# Fitting a nanobody to an anti-sigma factor antagonist

The surface covered by this nanobody was an exposed beta-strand edge and a neighbouring helix on an anti-sigma factor antagonist from Micromonosporaceae. It offered backbone hydrogen-bonding groups, a nonpolar patch and several acidic side chains.

Target sequence: MAAAHDDMQPITQEPARQLVEVSVTDPLDTSATPRVRALLDDAAALRPADLVVDMTACTYVDATGIGMLLDVHRKVWRDGGRLTLRNLSPKVARTLQLARVDRVLHVTGTAVGPANASS

Starting nanobody: QVQLVESGGGVVQPGRSLRLSCAASGFMANIVNMGWYRQAPGKQRELVARIFSNGLIKNYADSVKGRFTISRDNSKNTMYLQMNSLKPEDTAVYYCAALERLSDGSYKIHWGQGTQVTVSS

Modelled complex:
Amino acid sequence: MAAAHDDMQPITQEPARQLVEVSVTDPLDTSATPRVRALLDDAAALRPADLVVDMTACTYVDATGIGMLLDVHRKVWRDGGRLTLRNLSPKVARTLQLARVDRVLHVTGTAVGPANASS
Amino acid sequence: QVQLVESGGGVVQPGRSLRLSCAASGFMANIVNMGWYRQAPGKQRELVARIFSNGLIKNYADSVKGRFTISRDNSKNTMYLQMNSLKPEDTAVYYCAALERLSDGSYKIHWGQGTQVTVSS
């Protein structure tokens, strides 16, 4: 689907790159990852300075989901932006810590910030 | 045709809150996003916040991030802007806008008439 390029600039003048927030409402497993990846690619196409992914409704993540998050992180970083994950459940936060991606993926809001007390 | 009616503007003291509403009517199937823009005297109209039709992607100007929240109630075809921690710099006419994708692939912006927000001590 080529719709990702359709959501762009209004006719009026806009300021520089902005904050984009995305709500993930699916678990990040093999079956849902293609759908979530498409959503995140649409958000990243806006070339945000900050891309914030709200994980409040995301109860599960597996290796496929982690890989996808890392791919989006690299895409946003390449464009000069920053990916942030927010409102991770304790279970999801633990999974990211065990996978050793919490140093690459910036996390705020819940368990990972306090657990990484050296920040 | 798409029609947008804003409400909720007013005069408030700095630090207070307001909630703007934008009631939409007409055929909405081709609307790709809706948003709030503002225009202060002598300045150009600028984007404040935008929400995409899926409700999952939201976009904020740096000047309002952390203070303003855009949301949508699809059952009422109504979009909201919750404005917290208002500053005198937020004083402006606020416009609701909807971006329609036309059949030829081009875009049309629909505007409301605006609602005044004044933040003054």
């Amino acid at each position: 689907m080529a719709a990702a390029h359709d959501d762009m600039q209004p006719i009026t003048q806009e300021p520089a790159r902005q904050l984009v927030e995305v709500s993930v409402t699916d678990p990040l497993d093999t079956s849902a990852t293609p759908r979530v990846r498409a959503l995140l690619d649409d958000a990243a196409a806006l070339r945000p300075a900050d891309l914030v992914v709200d994980m409040t409704a995301c109860t599960y993540v597996d290796a496929t989901g982690i890989g996808m998050l890392l791919d989006v992180h690299r895409k946003v970083w390449r464009d000069g932006g920053r990916l942030t994950l927010r409102n991770l459940s304790p279970k999801v936060a633990r999974t990211l810590q065990l996978a050793r991606v919490d140093r690459v993926l910036h996390v705020t809001g819940t368990a990972v910030g306090p657990a990484n007390a050296s920040s | 045709q798409v029609q947008l009616v804003e409400s909720g503007g007013g005069v408030v003291q700095p630090g207070r809150s307001l909630r703007l509403s934008c009631a939409a009517s007409g055929f909405m199937a081709n609307i790709v996003n809706m948003g709030w823009y503002r225009q202060a005297p002598g300045k150009q109209r600028e984007l404040v916040a935008r929400i995409f039709s899926n409700g999952l992607i939201k976009n904020y100007a740096d000047s309002v991030k952390g203070r303003f929240t855009i949301s949508r109630d699809n059952s009422k075809n109504t979009m909201y802007l919750q404005m917290n921690s208002l500053k005198p710099e937020d004083t402006a006419v606020y416009y609701c806008a909807a971006l329609e994708r036309l059949s030829d692939g081009s875009y049309k912006i629909h505007w409301g008439q605006g609602t005044q927000v004044t933040v003054s001590s």

All structures and binding changes described here were computed, not measured. Numbering runs sequentially along each chain, without an antibody scheme.

Initially, nanobody Leu56, Lys58 and Tyr60, in the second binding loop (CDR2) and adjoining framework, paired their backbones with target Ser23, Glu21 and Leu19. Every swap was made in the nanobody, on the best design so far, called the parent sequence.

Variant 1. Arg50Ile + Lys58Tyr replaced an arginine that grazed target Pro10 and the lysine paired with target Glu21. Predicted binding was greatly reduced. The model found no reliable pose, leaving the cause unclear, though removing two positive charges may have suited this acidic surface poorly.

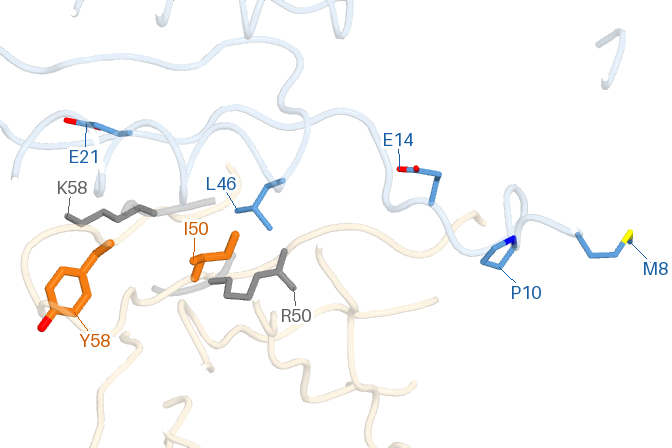
Arg50Ile + Lys58Tyr with target Pro10, Glu14 and Glu21, showing old side chains in gray, new ones in orange and target residues in blue. Dashes in these pictures mark polar contacts in a single prediction; a bond that most other predictions lack is treated as absent in the text.

Variant 2. Arg50Pro + Phe52Arg changed the same arginine and a phenylalanine resting on target Leu46. By the model, this variant was far less likely to bind. Its placement was uncertain; proline may have distorted the nanobody's strand, or arginine may have been a poor partner for leucine.

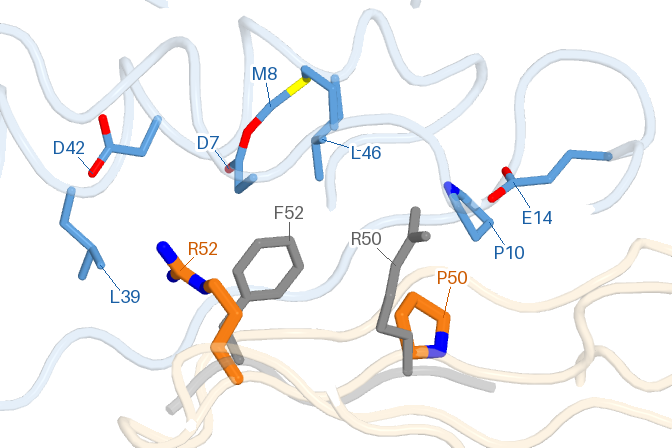
Arg50Pro + Phe52Arg laid onto the earlier pose, with target Pro10 and Leu46.

Variant 3. Asn33Gln + Ile57Tyr altered a CDR1 residue with no lasting contact and an isoleucine lying against target Leu39, Asp42 and Ala43. The variant was predicted to bind much worse. No dependable pose emerged, possibly because tyrosine was too bulky to sit well against the helix.

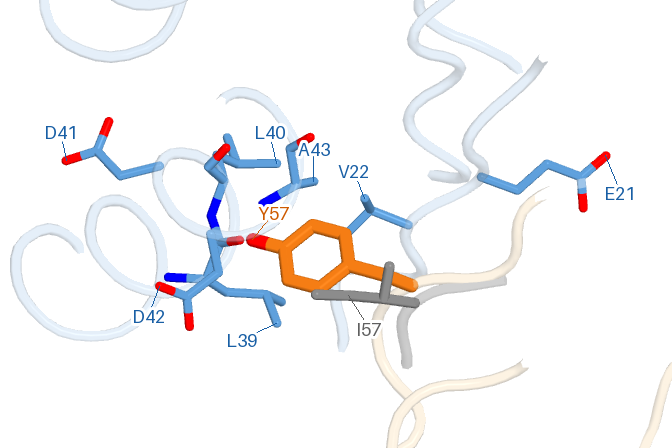
Ile57Tyr laid onto the earlier pose, with target Leu39, Asp42 and Ala43.

Variant 4. Tyr107Glu + Ile109Lys changed CDR3, where the tyrosine brushed target Asp7 and the isoleucine had no regular partner. The pair was predicted to stabilize the complex and joined the parent sequence. Glu107 made no lasting contact, while Lys109 formed a backbone hydrogen bond with target Gln9. As the pose shifted, nanobody Tyr37 met target Thr12, nanobody Arg45 engaged target Pro10 and Gln13, and nanobody Asn59 lost its hydrogen bond to target Leu19. The added contacts may have outweighed that loss.

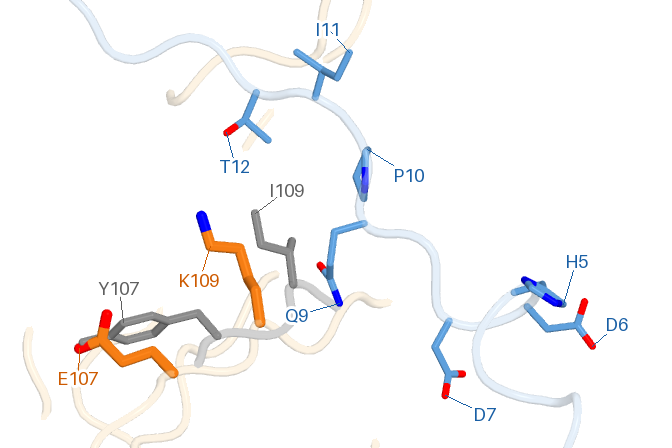
Tyr107Glu + Ile109Lys with target Asp7 and Gln9.

Variant 5. Leu56Gln + Lys58Leu replaced the residues paired with target Ser23 and Glu21; the old leucine also touched target Leu39. Predicted binding fell sharply. The model could not settle on a pose, perhaps because a nonpolar contact and a useful charge disappeared together.

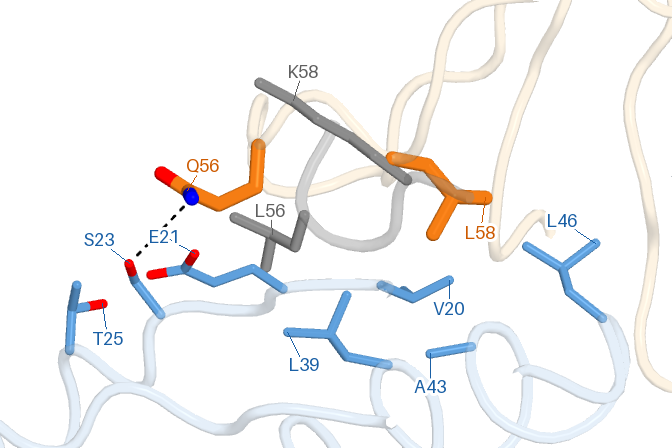
Leu56Gln + Lys58Leu with target Glu21, Ser23 and Leu39.

Variant 6. In Met28Thr + Phe52Ile + Ser53Lys + Asn59Val, the methionine and serine had lacked regular partners. The phenylalanine had touched target Leu46, and the asparagine had lain against target Gln18 and Val20, hydrogen-bonding to the former. Predicted binding was greatly improved, and all four swaps were kept. Lys53 pressed against target Leu39 and formed a salt bridge with target Asp42, Val59 covered target Gln18 and Val20, and Thr28 and Ile52 made no lasting contact. The pose moved, pairing the backbones of nanobody Asp62 and target Arg17 while nanobody Tyr37 and Arg45 lost their recent contacts. The salt bridge and longer backbone pairing plausibly helped, but no swap was tested alone.

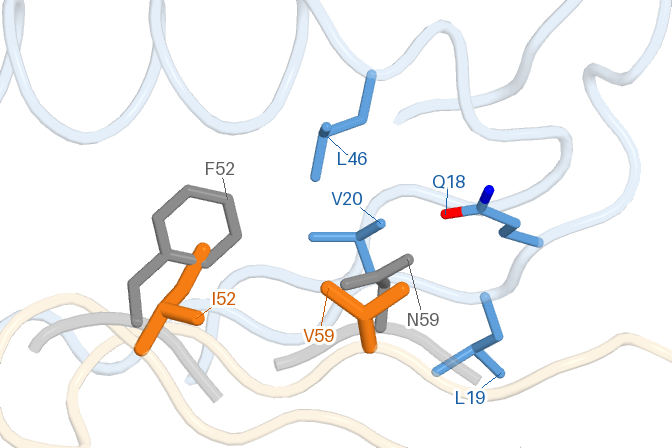
Phe52Ile + Asn59Val with target Gln18, Val20 and Leu46.

Variant 7. Leu99Glu + Ser106Arg changed two CDR3 residues that had no consistent contact with the target. This variant was predicted to bind better and became the parent sequence. The pose shifted, but neither new residue found a steady partner, so the contacts did not explain the gain.

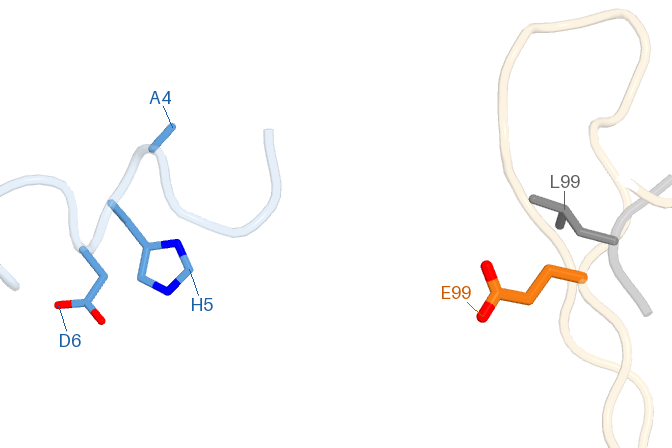
Leu99Glu with target Ala4, His5 and Asp6.

Variant 8. Lys53Phe + Leu56Tyr + Ile57Val + Val59Asp replaced the lysine bridging to target Asp42 and three side chains covering target Leu39, Ala43, Gln18 and Val20. The set was predicted to destabilize the complex severely. There was no trustworthy pose; losing the salt bridge and putting a charge against target Val20 were both plausible causes.

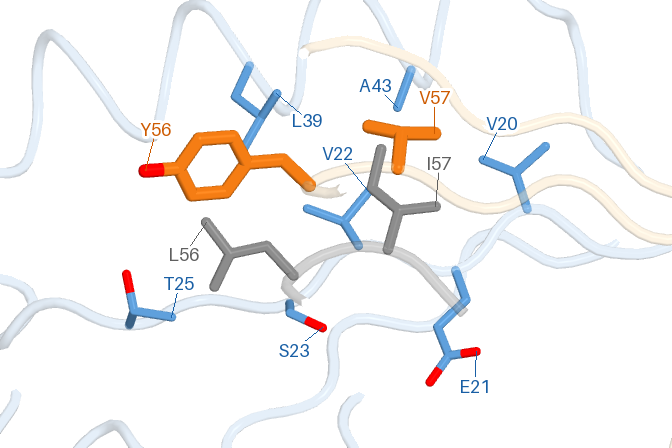
Leu56Tyr + Ile57Val with target Ser23, Leu39 and Ala43.

Variant 9. Leu56Ala + Lys58Glu shortened the side chain on target Leu39 and reversed the charge beside target Glu21. Predicted binding was reduced. Both backbone hydrogen bonds survived, and Ala56 still reached target Leu39, but Glu58 sat close to the equally negative target Glu21. Repulsion and a smaller nonpolar surface may each have contributed.

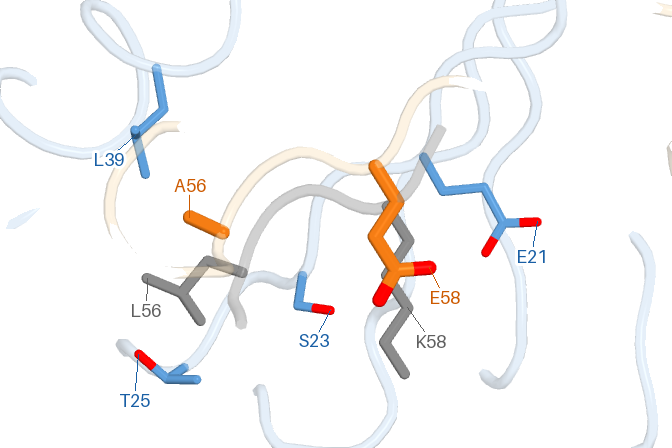
Leu56Ala + Lys58Glu with target Glu21, Ser23 and Leu39.

Variant 10. Ile57Leu + Lys58His changed the isoleucine on target Leu39 and Ala43 and the lysine opposite target Glu21. The model rated this variant less likely to bind. Leu57 kept both contacts and added target Val22, while His58 held the backbone bond. The contacts offered no clear explanation, though altered branching or histidine's mostly neutral ring might have mattered.

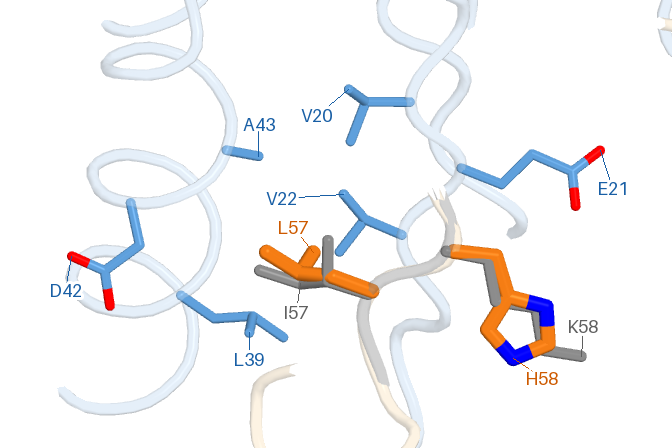
Ile57Leu + Lys58His with target Glu21, Val22, Leu39 and Ala43.

Variant 11. Lys53Ser + Lys58Ile removed the lysines beside target Asp42 and Glu21. The variant was predicted to bind worse. Ile58 preserved the backbone pairing, but Ser53 only skimmed target Leu39 and Asp42, so the missing salt bridge probably accounted for part of the loss.

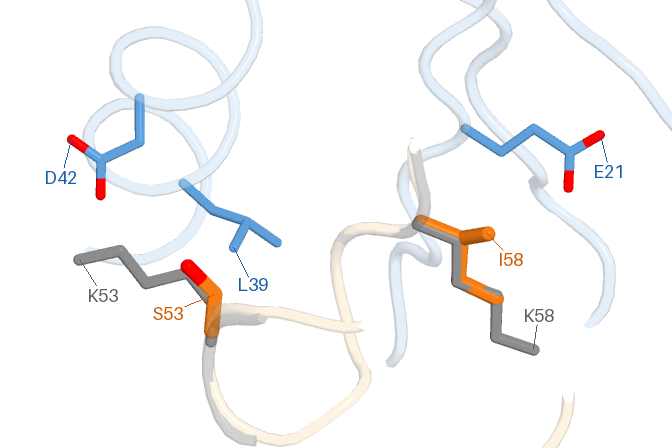
Lys53Ser + Lys58Ile with target Glu21, Leu39 and Asp42.

Variant 12. Lys53Tyr + Ile57Tyr replaced two residues that together covered target Leu39, Asp42 and Ala43. Predicted binding dropped steeply. Tyr53 hydrogen-bonded to target Asp42, while Tyr57 reached target Val22 and hydrogen-bonded to the backbone of target Leu39 and Ala43. These contacts apparently could not make up for losing the salt bridge and accommodating two large rings.

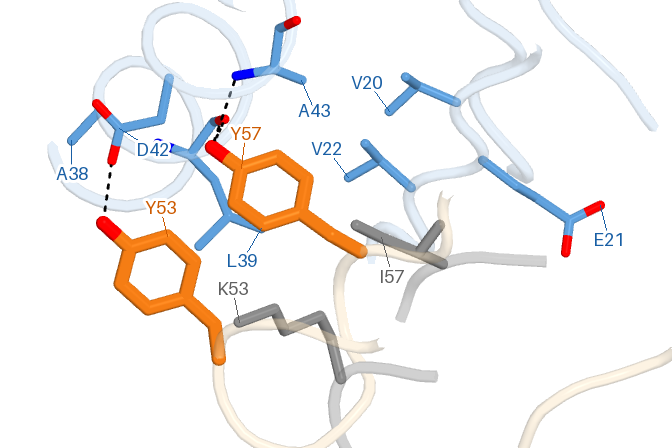
Lys53Tyr + Ile57Tyr with target Val22, Leu39, Asp42 and Ala43.

Variant 13. Leu56Asp + Ile57Trp + Lys58Tyr + Val59Ala rewrote the stretch that followed the target strand from Gln18 to Ser23 and leaned on the helix. By the model, binding became far less likely. No reliable pose was found; the new charge and changed sizes may have spoiled the nonpolar fit.

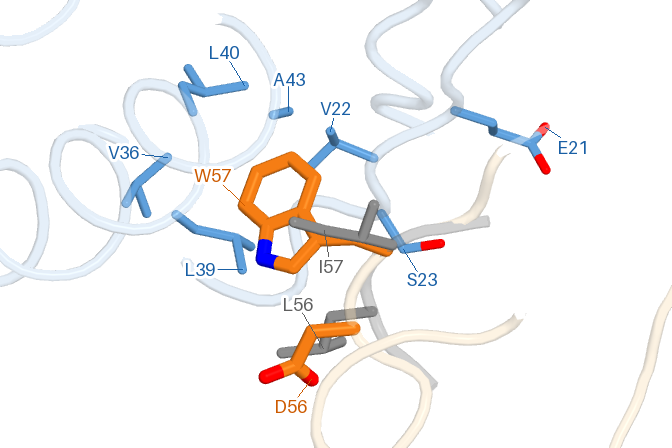
Leu56Asp + Ile57Trp laid onto the earlier pose, with target Ser23, Leu39 and Ala43.

Variant 14. Leu56Glu + Ile57Asn exchanged two side chains touching target Leu39, the second also touching target Ala43. The pair was predicted to destabilize the complex strongly. The nanobody could not be placed with confidence, possibly because polar groups pay a price for leaving water to cover a hydrophobic patch.

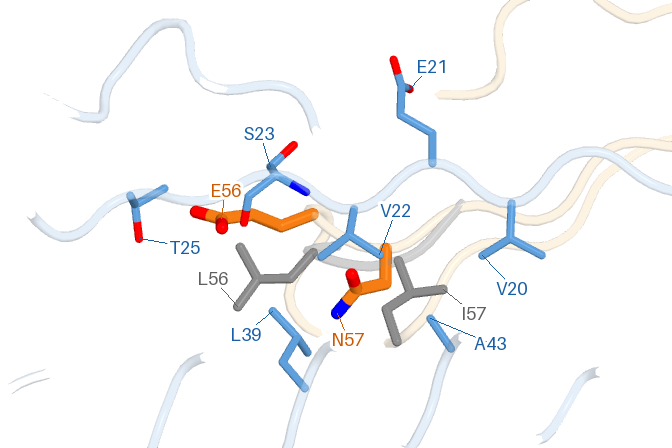
Leu56Glu + Ile57Asn laid onto the earlier pose, with target Leu39 and Ala43.

Variant 15. Lys58Ile + Val59Trp changed the lysine paired with target Glu21 and the valine on target Gln18 and Val20. This variant was predicted to bind much worse. Both positions kept their partners, but nanobody Asp62 traded its backbone bond with target Arg17 for a salt bridge. Tryptophan's bulk may have disturbed that end of the pairing.

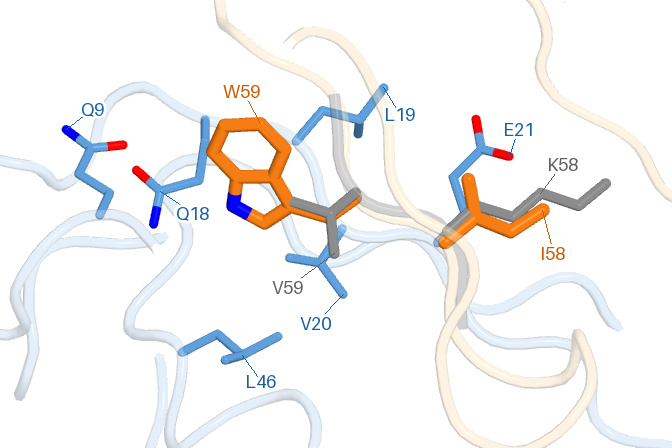
Lys58Ile + Val59Trp with target Gln18, Val20 and Glu21, the old nanobody laid onto the new pose.

Variant 16. Lys53Arg + Val59Ile replaced the lysine bridging to target Asp42 and the valine against target Gln18 and Val20. Predicted binding was essentially unchanged, and the parent sequence stayed. Arg53 kept the salt bridge and Ile59 additionally reached target Leu46, suggesting that both positions tolerated close chemical relatives.

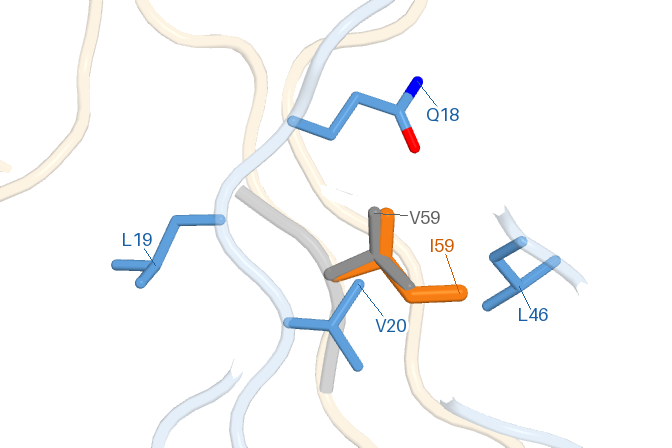
Val59Ile with target Gln18, Val20 and Leu46.

Variant 17. Leu56Thr + Ile57Val altered the leucine on target Leu39 and the isoleucine on target Leu39 and Ala43. The model judged binding less likely. Thr56 kept its backbone bond but lost target Leu39, while Val57 gained target Val22 and lost target Ala43. The smaller side chains probably covered the helix less well.

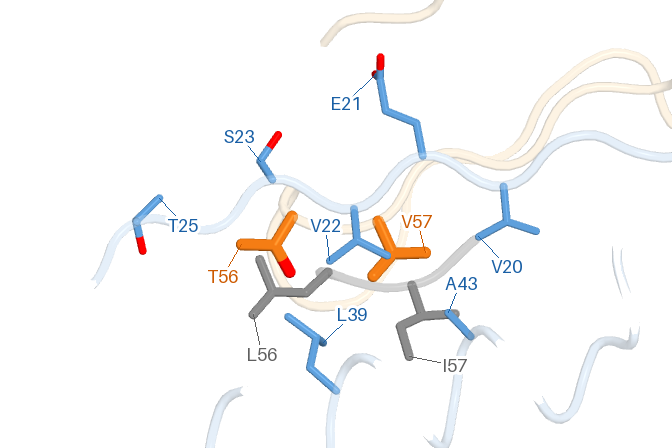
Leu56Thr + Ile57Val with target Val22, Leu39 and Ala43.

The best design was variant 7, predicted to bind far better than the start and modelled with a confident interface. It carried Met28Thr + Phe52Ile + Ser53Lys + Asn59Val + Leu99Glu + Ser106Arg + Tyr107Glu + Ile109Lys.

Final nanobody: QVQLVESGGGVVQPGRSLRLSCAASGFTANIVNMGWYRQAPGKQRELVARIIKNGLIKVYADSVKGRFTISRDNSKNTMYLQMNSLKPEDTAVYYCAAEERLSDGREKKHWGQGTQVTVSS

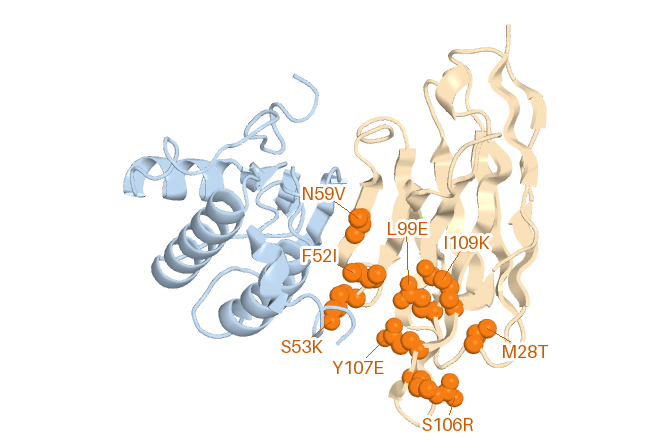
The final complex, with the target pale blue, the nanobody pale orange and side chains that differ from the start as orange spheres.

For this target, the predictions favored a binder that pairs along the exposed strand edge. Nanobody positions 56, 58, 60 and 62 made backbone bonds to target Ser23, Glu21, Leu19 and Arg17, and nanobody Lys65 added a salt bridge to target Asp50. The preferred side chains were lysine or arginine at 53 for target Asp42, leucine at 56 and isoleucine at 57 against the helix, lysine at 58 beside target Glu21, and valine or isoleucine at 59 over target Val20.

The predictions disfavored variants with no positive charge at 53 or 58, small or polar residues at 56, aromatic or polar residues at 57, or aspartate, alanine or tryptophan at 59. Because swaps always came in groups, these preferences remain inferences. Together they point to medium-sized aliphatic side chains over the nonpolar patch, with positive charges facing the acids around it.